# Engineering a minibinder against a CopY family regulator

The target was a bacterial CopY family transcriptional regulator.

Target sequence: MKSHFHSIAQLTRRERQIMDVLFQRGEASVAEVIEHLPDPPGYSAVRALLRLMEQKGYVTHHEQGAKYIYRPAIAPESARKSAVVRLLETFFHGSAEHAVAALLDHSAAELSDEQAARLVALIEQHRQGGSGS

Starting binder sequence: MKELKEEAREFLKKQKELTKLEKKNLMKAVNLIAEYLETRDEKIKSKAVEFIVAYIQFMGDEEQDVFLGLLPMIIKFMMKERKKKRKKNQ

Structure prediction before any mutation:
């Protein structure tokens, strides 16, 4: 069973701290996570959390020698989409990956100046509570 | 690029609701975008897309709002850089 992720994707405080470490570093071993956590729990506790987080789909691992190296994963099918993801997918009529890639290619003329201005306006309207407009 | 990074850093400094590490991760997104815009290296683009797509899916509500504040800043910077490049090529 992959996921209790489906209705409310809320990380616990400690899970969020671990994810923040993994995002900052790109990837990390258990020891490296402990090294960068505030008030770290014991090694076995962090290892157990990472295993549980992998079961939930938050992280994946690969092996480097005898060590497991963890990194953030994507779990899009079982996760409730954030407002950021929904806004981008709606504007670009595609996946979040496509939307981010298209945004980055703007200076390569893939996104017109008018489209860019419309996106800015939409984002600013959303932040002012104009969602759904 | 130095102008974008400085502006983003000042914006993030004001976000009292975020942890230090959350601010660093949002700044990592800005730095990857800036690096791609400067180098046009497709490997850096791939790193930026991978990081941003994954990170936006795990953001808390406060982080989402802050990221939406960063996006217009980034897009406006890109529009200005595009206009400068057109003039330089004249």
């Amino acid at each position: 069973m992959k996921s209790h992720f489906h209705s409310i994707a809320q990380l616990t405080r400690r899970e969020r701290q671990i994810m923040d470490v993994l995002f900052q570093r790109g990837e990390a071993s258990v020891a490296e996570v402990i090294e960068h956590l505030p008030d770290p729990p014991g090694y076995s506790a962090v290892r157990a959390l990472l295993r549980l987080m992998e079961q939930k789909g938050y992280v994946t691992h690969h092996e480097q020698g005898a060590k497991y190296i963890y990194r953030p994963a994507i779990a899009p099918e079982s996760a409730r989409k954030s407002a950021v993801v929904r806004l981008l997918e709606t504007f670009f009529h595609g996946s979040a990956e496509h939307a981010v890639a298209a945004l980055l290619d703007h200076s390569a003329a893939e996104l017109s100046d008018e489209q860019a201005a419309r996106l800015v306006a939409l984002i600013e309207q959303h932040r002012q509570g104009g969602s759904g407009s | 690029m130095k102008e974008l990074k400085e502006e983003a850093r000042e914006f993030l400094k004001k976000q009292k609701e975020l942890t230090k590490l959350e601010k660093k991760n949002l700044m990592k997104a800005v730095n990857l975008i800036a690096e791609y815009l400067e180098t046009r290296d497709e490997k850096i683009k791939s790193k930026a897309v991978e990081f941003i797509v994954a990170y936006i899916q795990f953001m808390g509500d406060e982080e989402q709002d802050v990221f939406l504040g960063l996006l217009p800043m980034i897009i406006k910077f890109m529009m200005k850089e595009r206009k400068k490049k057109r003039k330089k090529n004249q």

All structures and binding effects described here were computed, not measured.

## 1. p.Gln64Leu

Binder Gln64 lay against target Ser82 and Val84 and hydrogen-bonded to the Ala83 backbone. Consider p.Gln64Leu, which worsened predicted binding. Leucine retained only the Val84 contact, suggesting that the amide's hydrogen bond mattered. The parent sequence, meaning the best design so far, stayed unchanged.

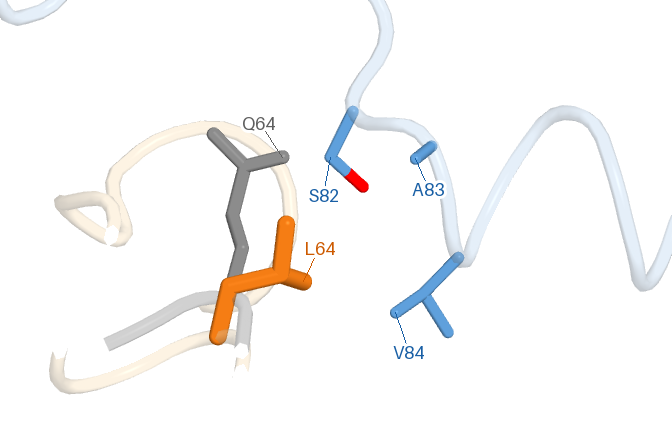
Binder p.Gln64Leu, with the old side chain gray, the new one orange, and target Ser82, Ala83 and Val84 blue. Dashes in these pictures mark polar contacts in a single prediction; only those that persist from model to model count as bonds in the text.

## 2. p.Glu22Asn, p.Asn25Tyr and p.Gly60Trp

Binder Glu22 sat near the like-charged target Asp20, Asn25 hydrogen-bonded to the target backbone at Asp20 and Gln24, and Gly60 grazed target Arg16. If all three were replaced, binding was likely to be poorer, so the variant was dropped. Tryptophan reached target Ile8, Leu11 and Arg16, and tyrosine made backbone bonds of its own, but binder Lys28 lost its bonds to target Phe23 and Gln24, perhaps through crowding.

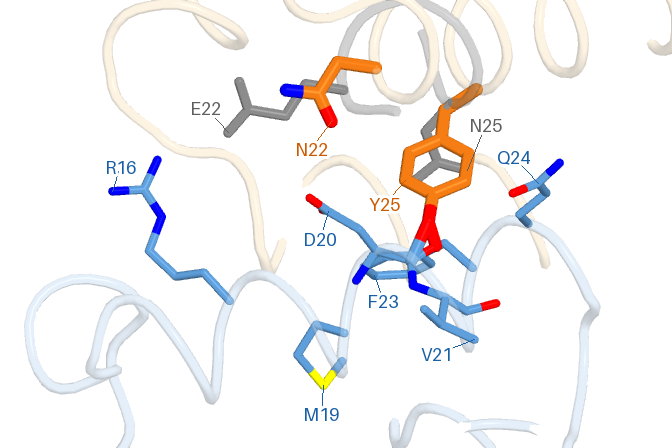
Binder p.Asn25Tyr and p.Glu22Asn with target Asp20, Val21, Phe23 and Gln24.

## 3. p.Asn25Phe and p.Pro72Val

Binder Asn25 also rested against target Phe23, while Pro72 met target Val120 and Ile123. Put simply, this pair made the modelled binder stick less tightly, and it was discarded. Valine preserved proline's contacts, whereas phenylalanine only brushed target Arg16. The hydrogen bonds from binder positions 25 and 28 vanished, a plausible cause.

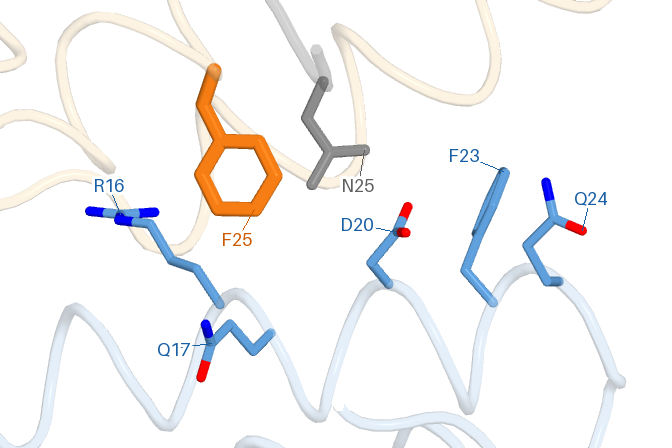
Binder p.Asn25Phe with target Arg16, Asp20, Phe23 and Gln24.

## 4. p.Glu22Tyr, p.Leu68His and p.Arg82Gln

Binder Glu22 neighbored target Asp20, and Leu68 nestled against target Val84, Ile123 and Arg127. Binder Arg82 paired with target Asp113 and bonded to the backbone of His106 and Leu111. Grafting these replacements onto the parent sequence greatly loosened its predicted grip, and none was kept. The complex could not be modelled reliably, so lost hydrophobic packing and charge pairing remained only possible explanations.

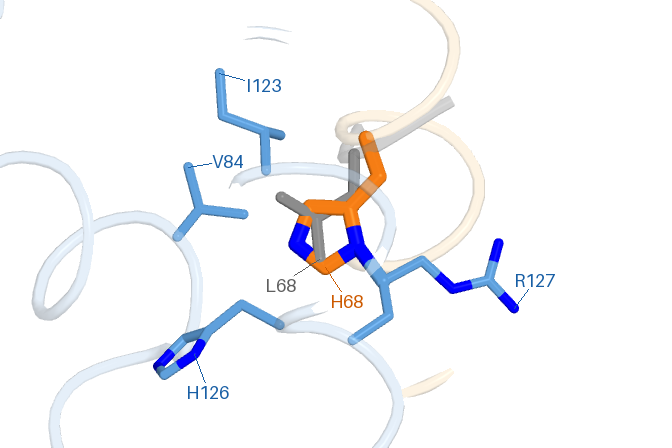
Binder p.Leu68His with target Val84, Ile123 and Arg127.

## 5. p.Lys24His

Binder Lys24 made only glancing contact with target Gln24. When histidine was introduced, predicted binding was essentially unchanged, and the parent sequence stood. The ring settled against Gln24, but binder Asn25 lost packing there and Glu63 lost its salt bridge to target Arg16, possibly cancelling any gain.

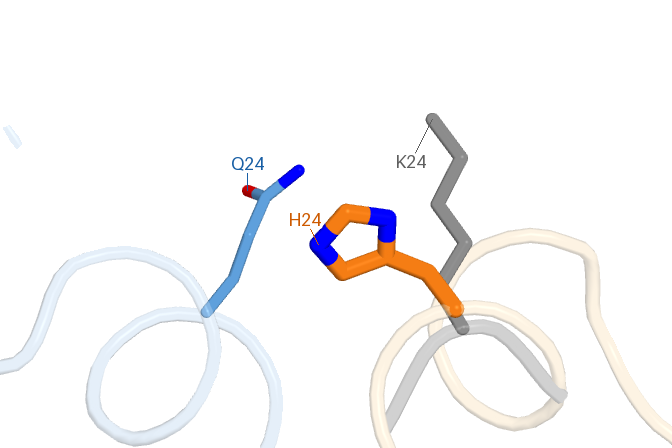
Binder p.Lys24His with target Gln24.

## 6. p.Lys24Ser

The same binder lysine, at the fringe of target Gln24, became serine. With p.Lys24Ser, computed binding held steady, and lysine was retained. Serine hydrogen-bonded to Gln24, but such a bond may gain little over bonding to water.

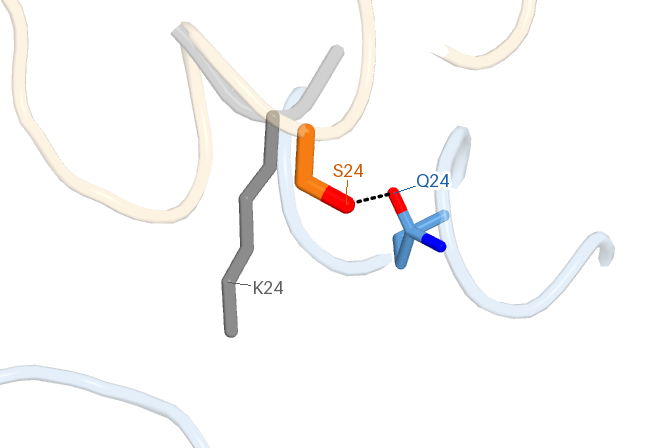
Binder p.Lys24Ser with target Gln24.

## 7. p.Asn25Leu, p.Arg40Thr and p.Val49Lys

Binder Asn25 bonded to the target backbone, Arg40 bonded to target Ser107, and Val49 touched target Val100 and Ala101. Consider their joint replacement, which worsened predicted binding and was not adopted. Leucine and threonine gave up those hydrogen bonds. The new lysine formed a salt bridge with target Asp105 as binder Lys45 lost its own, so it probably offered little compensation.

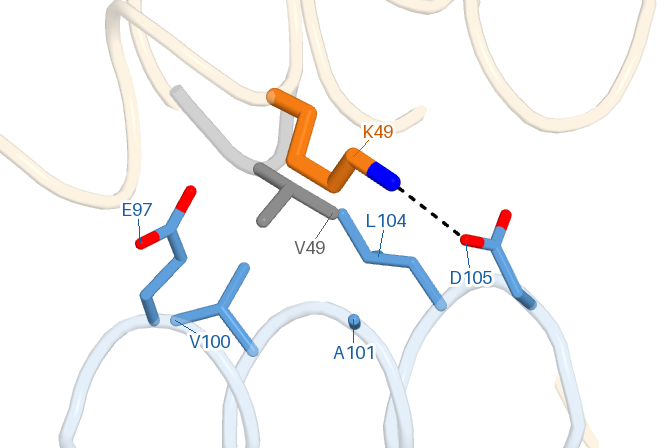
Binder p.Val49Lys with target Val100, Ala101 and Asp105.

## 8. p.Lys28Arg

Binder Lys28 hydrogen-bonded to the backbone of target Phe23 and Gln24. If arginine took its place, binding was expected to be comparable, so lysine stayed. Arginine kept the positive charge and the bond to Phe23, which apparently sufficed.

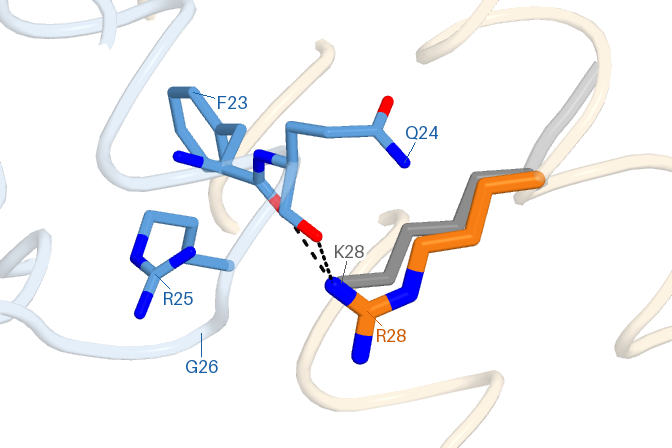
Binder p.Lys28Arg with target Phe23 and Gln24.

## 9. p.Ile33Val, p.Ala48Thr and p.Gln57His

Binder Ile33 leaned on target Leu104, which binder Ala48 scarcely reached, while binder Gln57 skimmed target Ile74 and Val85. Put simply, these replacements made the modelled binder stick more tightly, and the variant became the parent sequence. Valine and threonine both contacted Leu104, and histidine lay against Val85. Fuller coverage of these hydrophobic residues probably helped, although no single replacement could be credited.

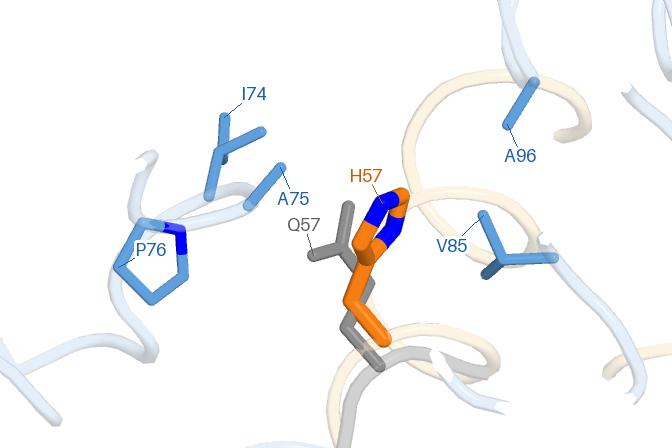
Binder p.Gln57His with target Ile74 and Val85.

## 10. p.Asn25Ile, p.Glu63Trp and p.Leu68Glu

Binder Asn25 bonded to the target backbone, Glu63 lay near target Asp20, and Leu68 covered target Val84, Ile123 and Arg127. Grafting this set onto the parent sequence sharply loosened its predicted grip, and it was dropped. Isoleucine could not supply asparagine's bonds, tryptophan found no lasting partner, and the new glutamate lost Val84. Placing a charge on a hydrophobic patch was probably part of the cost.

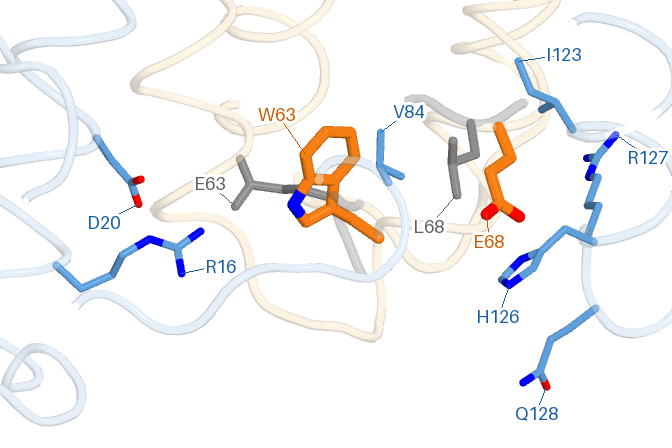
Binder p.Leu68Glu and p.Glu63Trp with target Asp20, Val84, Ile123 and Arg127.

## 11. p.Arg40Thr

Arg40, in a binder loop, hydrogen-bonded to target Ser107. When p.Arg40Thr was introduced alone, predicted binding was weakened, so arginine remained. Threonine, presumably too short, made no stable contact, and the salt bridge from binder Lys45 to target Asp105 also disappeared, as it had in variant 7.

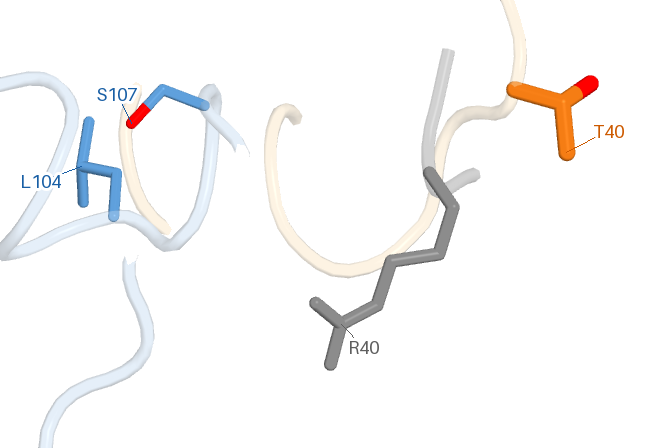
Binder p.Arg40Thr with target Leu104 and Ser107.

## 12. p.Tyr36Lys and p.Leu71Ile

Binder Tyr36 rested on target Leu104, and binder Leu71 on target Ile123. With both replacements, computed binding weakened greatly, and neither was kept. No dependable arrangement of the complex emerged, so contacts could not explain the result. A charge beside Leu104 or a β-branched residue in the helix might have disturbed packing.

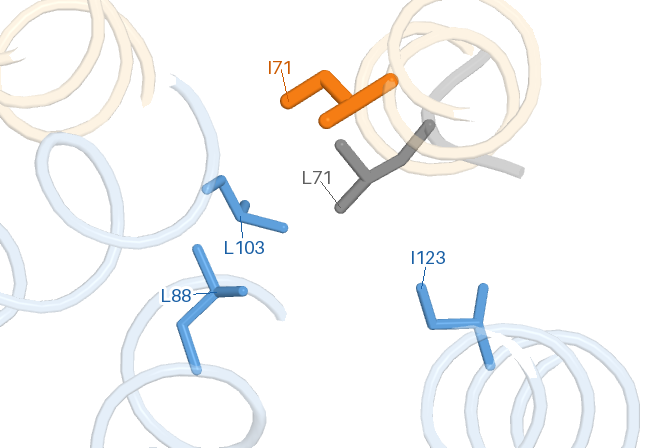
Binder p.Leu71Ile, superimposed on the earlier design's pose, with target Leu88, Leu103 and Ile123.

## 13. p.Ala54Leu

Ala54, in the binder's third helix, touched target Phe23. Consider p.Ala54Leu, which improved predicted binding and entered the parent sequence. Leucine kept that contact and extended to target Ala73 and Ile74, apparently filling hydrophobic space beyond the reach of alanine's methyl group.

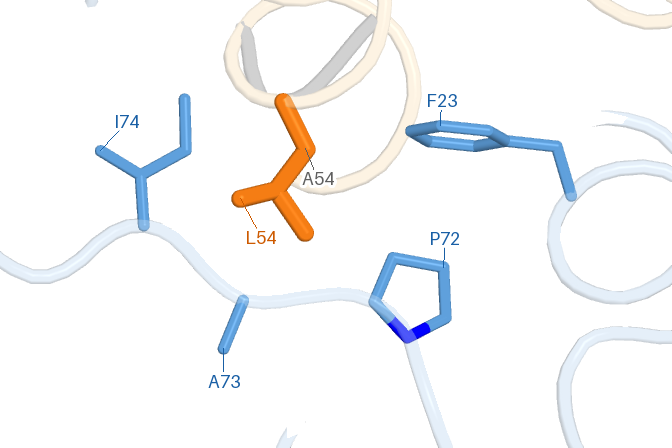
Binder p.Ala54Leu with target Phe23, Ala73 and Ile74.

## 14. p.Leu21Asn, p.Ile52Val and p.Arg86Asn

Binder Leu21 lay across target Asp20, Val21 and Gln24. Binder Ile52 met target Val100, and binder Arg86 paired with target Asp113. If all three were replaced, binding was likely to be poorer, and the parent sequence stood. Valine still touched Val100, but Asn21 retained only Asp20 and Asn86 had no stable partner. Reduced packing and the missing salt bridge may both have contributed.

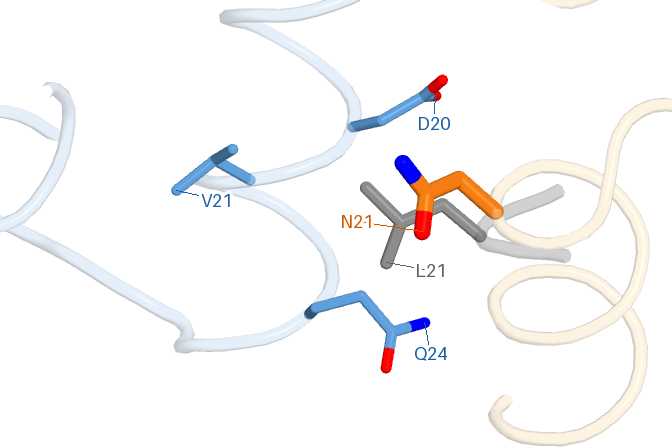
Binder p.Leu21Asn with target Asp20, Val21 and Gln24.

## 15. p.Lys85Arg

Lys85, near the binder's C-terminus, had no persistent target contact. Put simply, arginine left the modelled binder sticking much as before, and it was not adopted. It only grazed target His106, and nearby contacts were reshuffled, seemingly without net benefit.

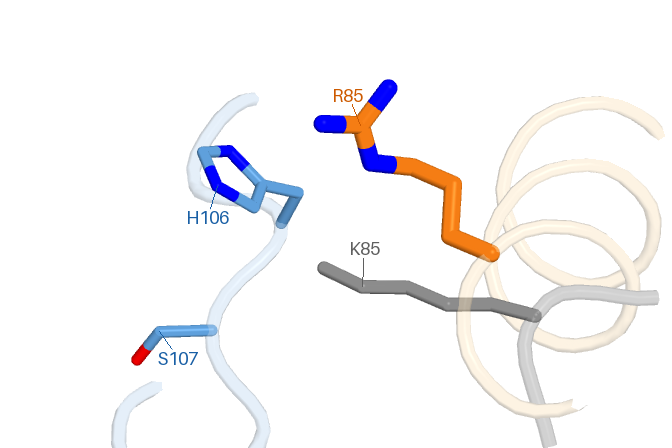
Binder p.Lys85Arg with target His106 and Ser107.

## 16. p.Lys24Ala and p.Pro72Thr

Binder Lys24 brushed target Gln24, and Pro72, within the binder's fourth helix, touched target Ile123. Grafting both replacements onto the parent sequence improved its predicted grip, and both were carried forward. Neither new side chain made much contact, but target Val84 gained packing from binder Met59 and a backbone hydrogen bond from binder Gln64. Removing proline may have relaxed the helix, although its effect was never isolated and variant 3 had fared worse while also lacking it.

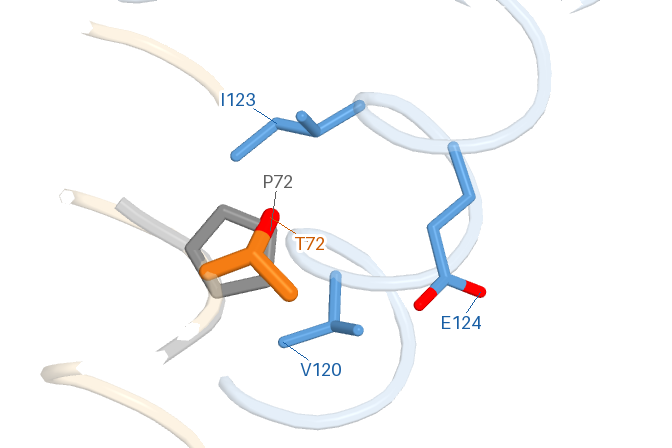
Binder p.Pro72Thr with target Val120, Ile123 and Glu124.

## 17. p.Ile56Val and p.Met59Arg

Binder Ile56 covered target Val84 and Val85 and bonded through its backbone to target Ser82, while binder Met59 also touched Val84. When these replacements were introduced, predicted binding was weakened, and they were discarded. Valine retained only Val84. Arginine paired with target Asp20 but approached the like-charged target Arg16, so the salt bridge probably failed to repay the lost packing.

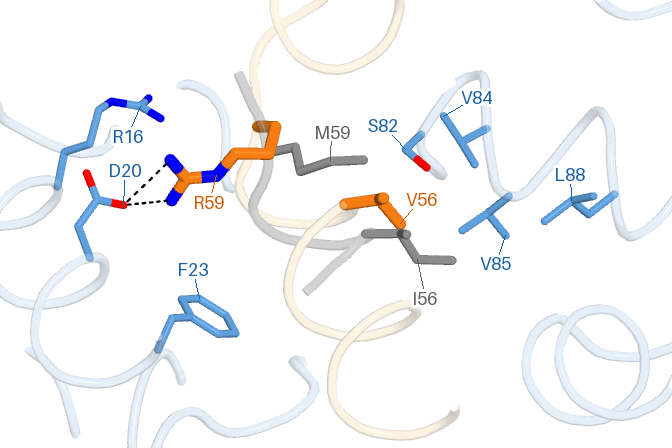
Binder p.Ile56Val and p.Met59Arg with target Arg16, Asp20, Ser82, Val84 and Val85.

## The final design and the target's preferences

Variant 16 was the best overall, with predicted binding far better than at the start. It carried p.Lys24Ala, p.Ile33Val, p.Ala48Thr, p.Ala54Leu, p.Gln57His and p.Pro72Thr.

Final binder sequence: MKELKEEAREFLKKQKELTKLEKANLMKAVNLVAEYLETRDEKIKSKTVEFIVLYIHFMGDEEQDVFLGLLTMIIKFMMKERKKKRKKNQ

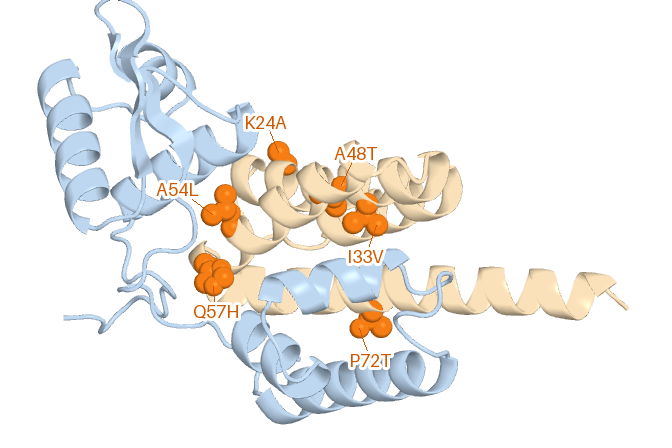
The final complex, with the target pale blue, the binder pale orange and side chains that differ from the start as orange spheres.

The predictions favored broad hydrophobic coverage. Binder Phe51, Leu54, Tyr55 and Phe58 gathered around target Phe23, with leucine preferred over alanine at position 54. Binder Ile56, Met59, Phe67 and Leu68 covered target Val84. Binder Val33, Tyr36 and Thr48 met target Leu104, while aliphatic residues at binder positions 49, 52 and 53 met target Val100. Binder Leu68, Leu71 and Ile75 lined the target helix bearing Val120 and Ile123.

Around these patches, the predictions favored specific polar groups on the binder: amides at 25 and 64 and a basic residue at 28 for the target backbone, arginine at 40 for target Ser107, and positive charges at 45, 82 and 86 for target Asp105 and Asp113. Binder positions 24 and 85 tolerated the replacements tried. The predictions disfavored shortening binder Arg40 or making Gln64 nonpolar. On the less certain evidence of combined replacements, they also disfavored hydrophobic or aromatic residues at binder position 25 and charges at 36, 59 or 68.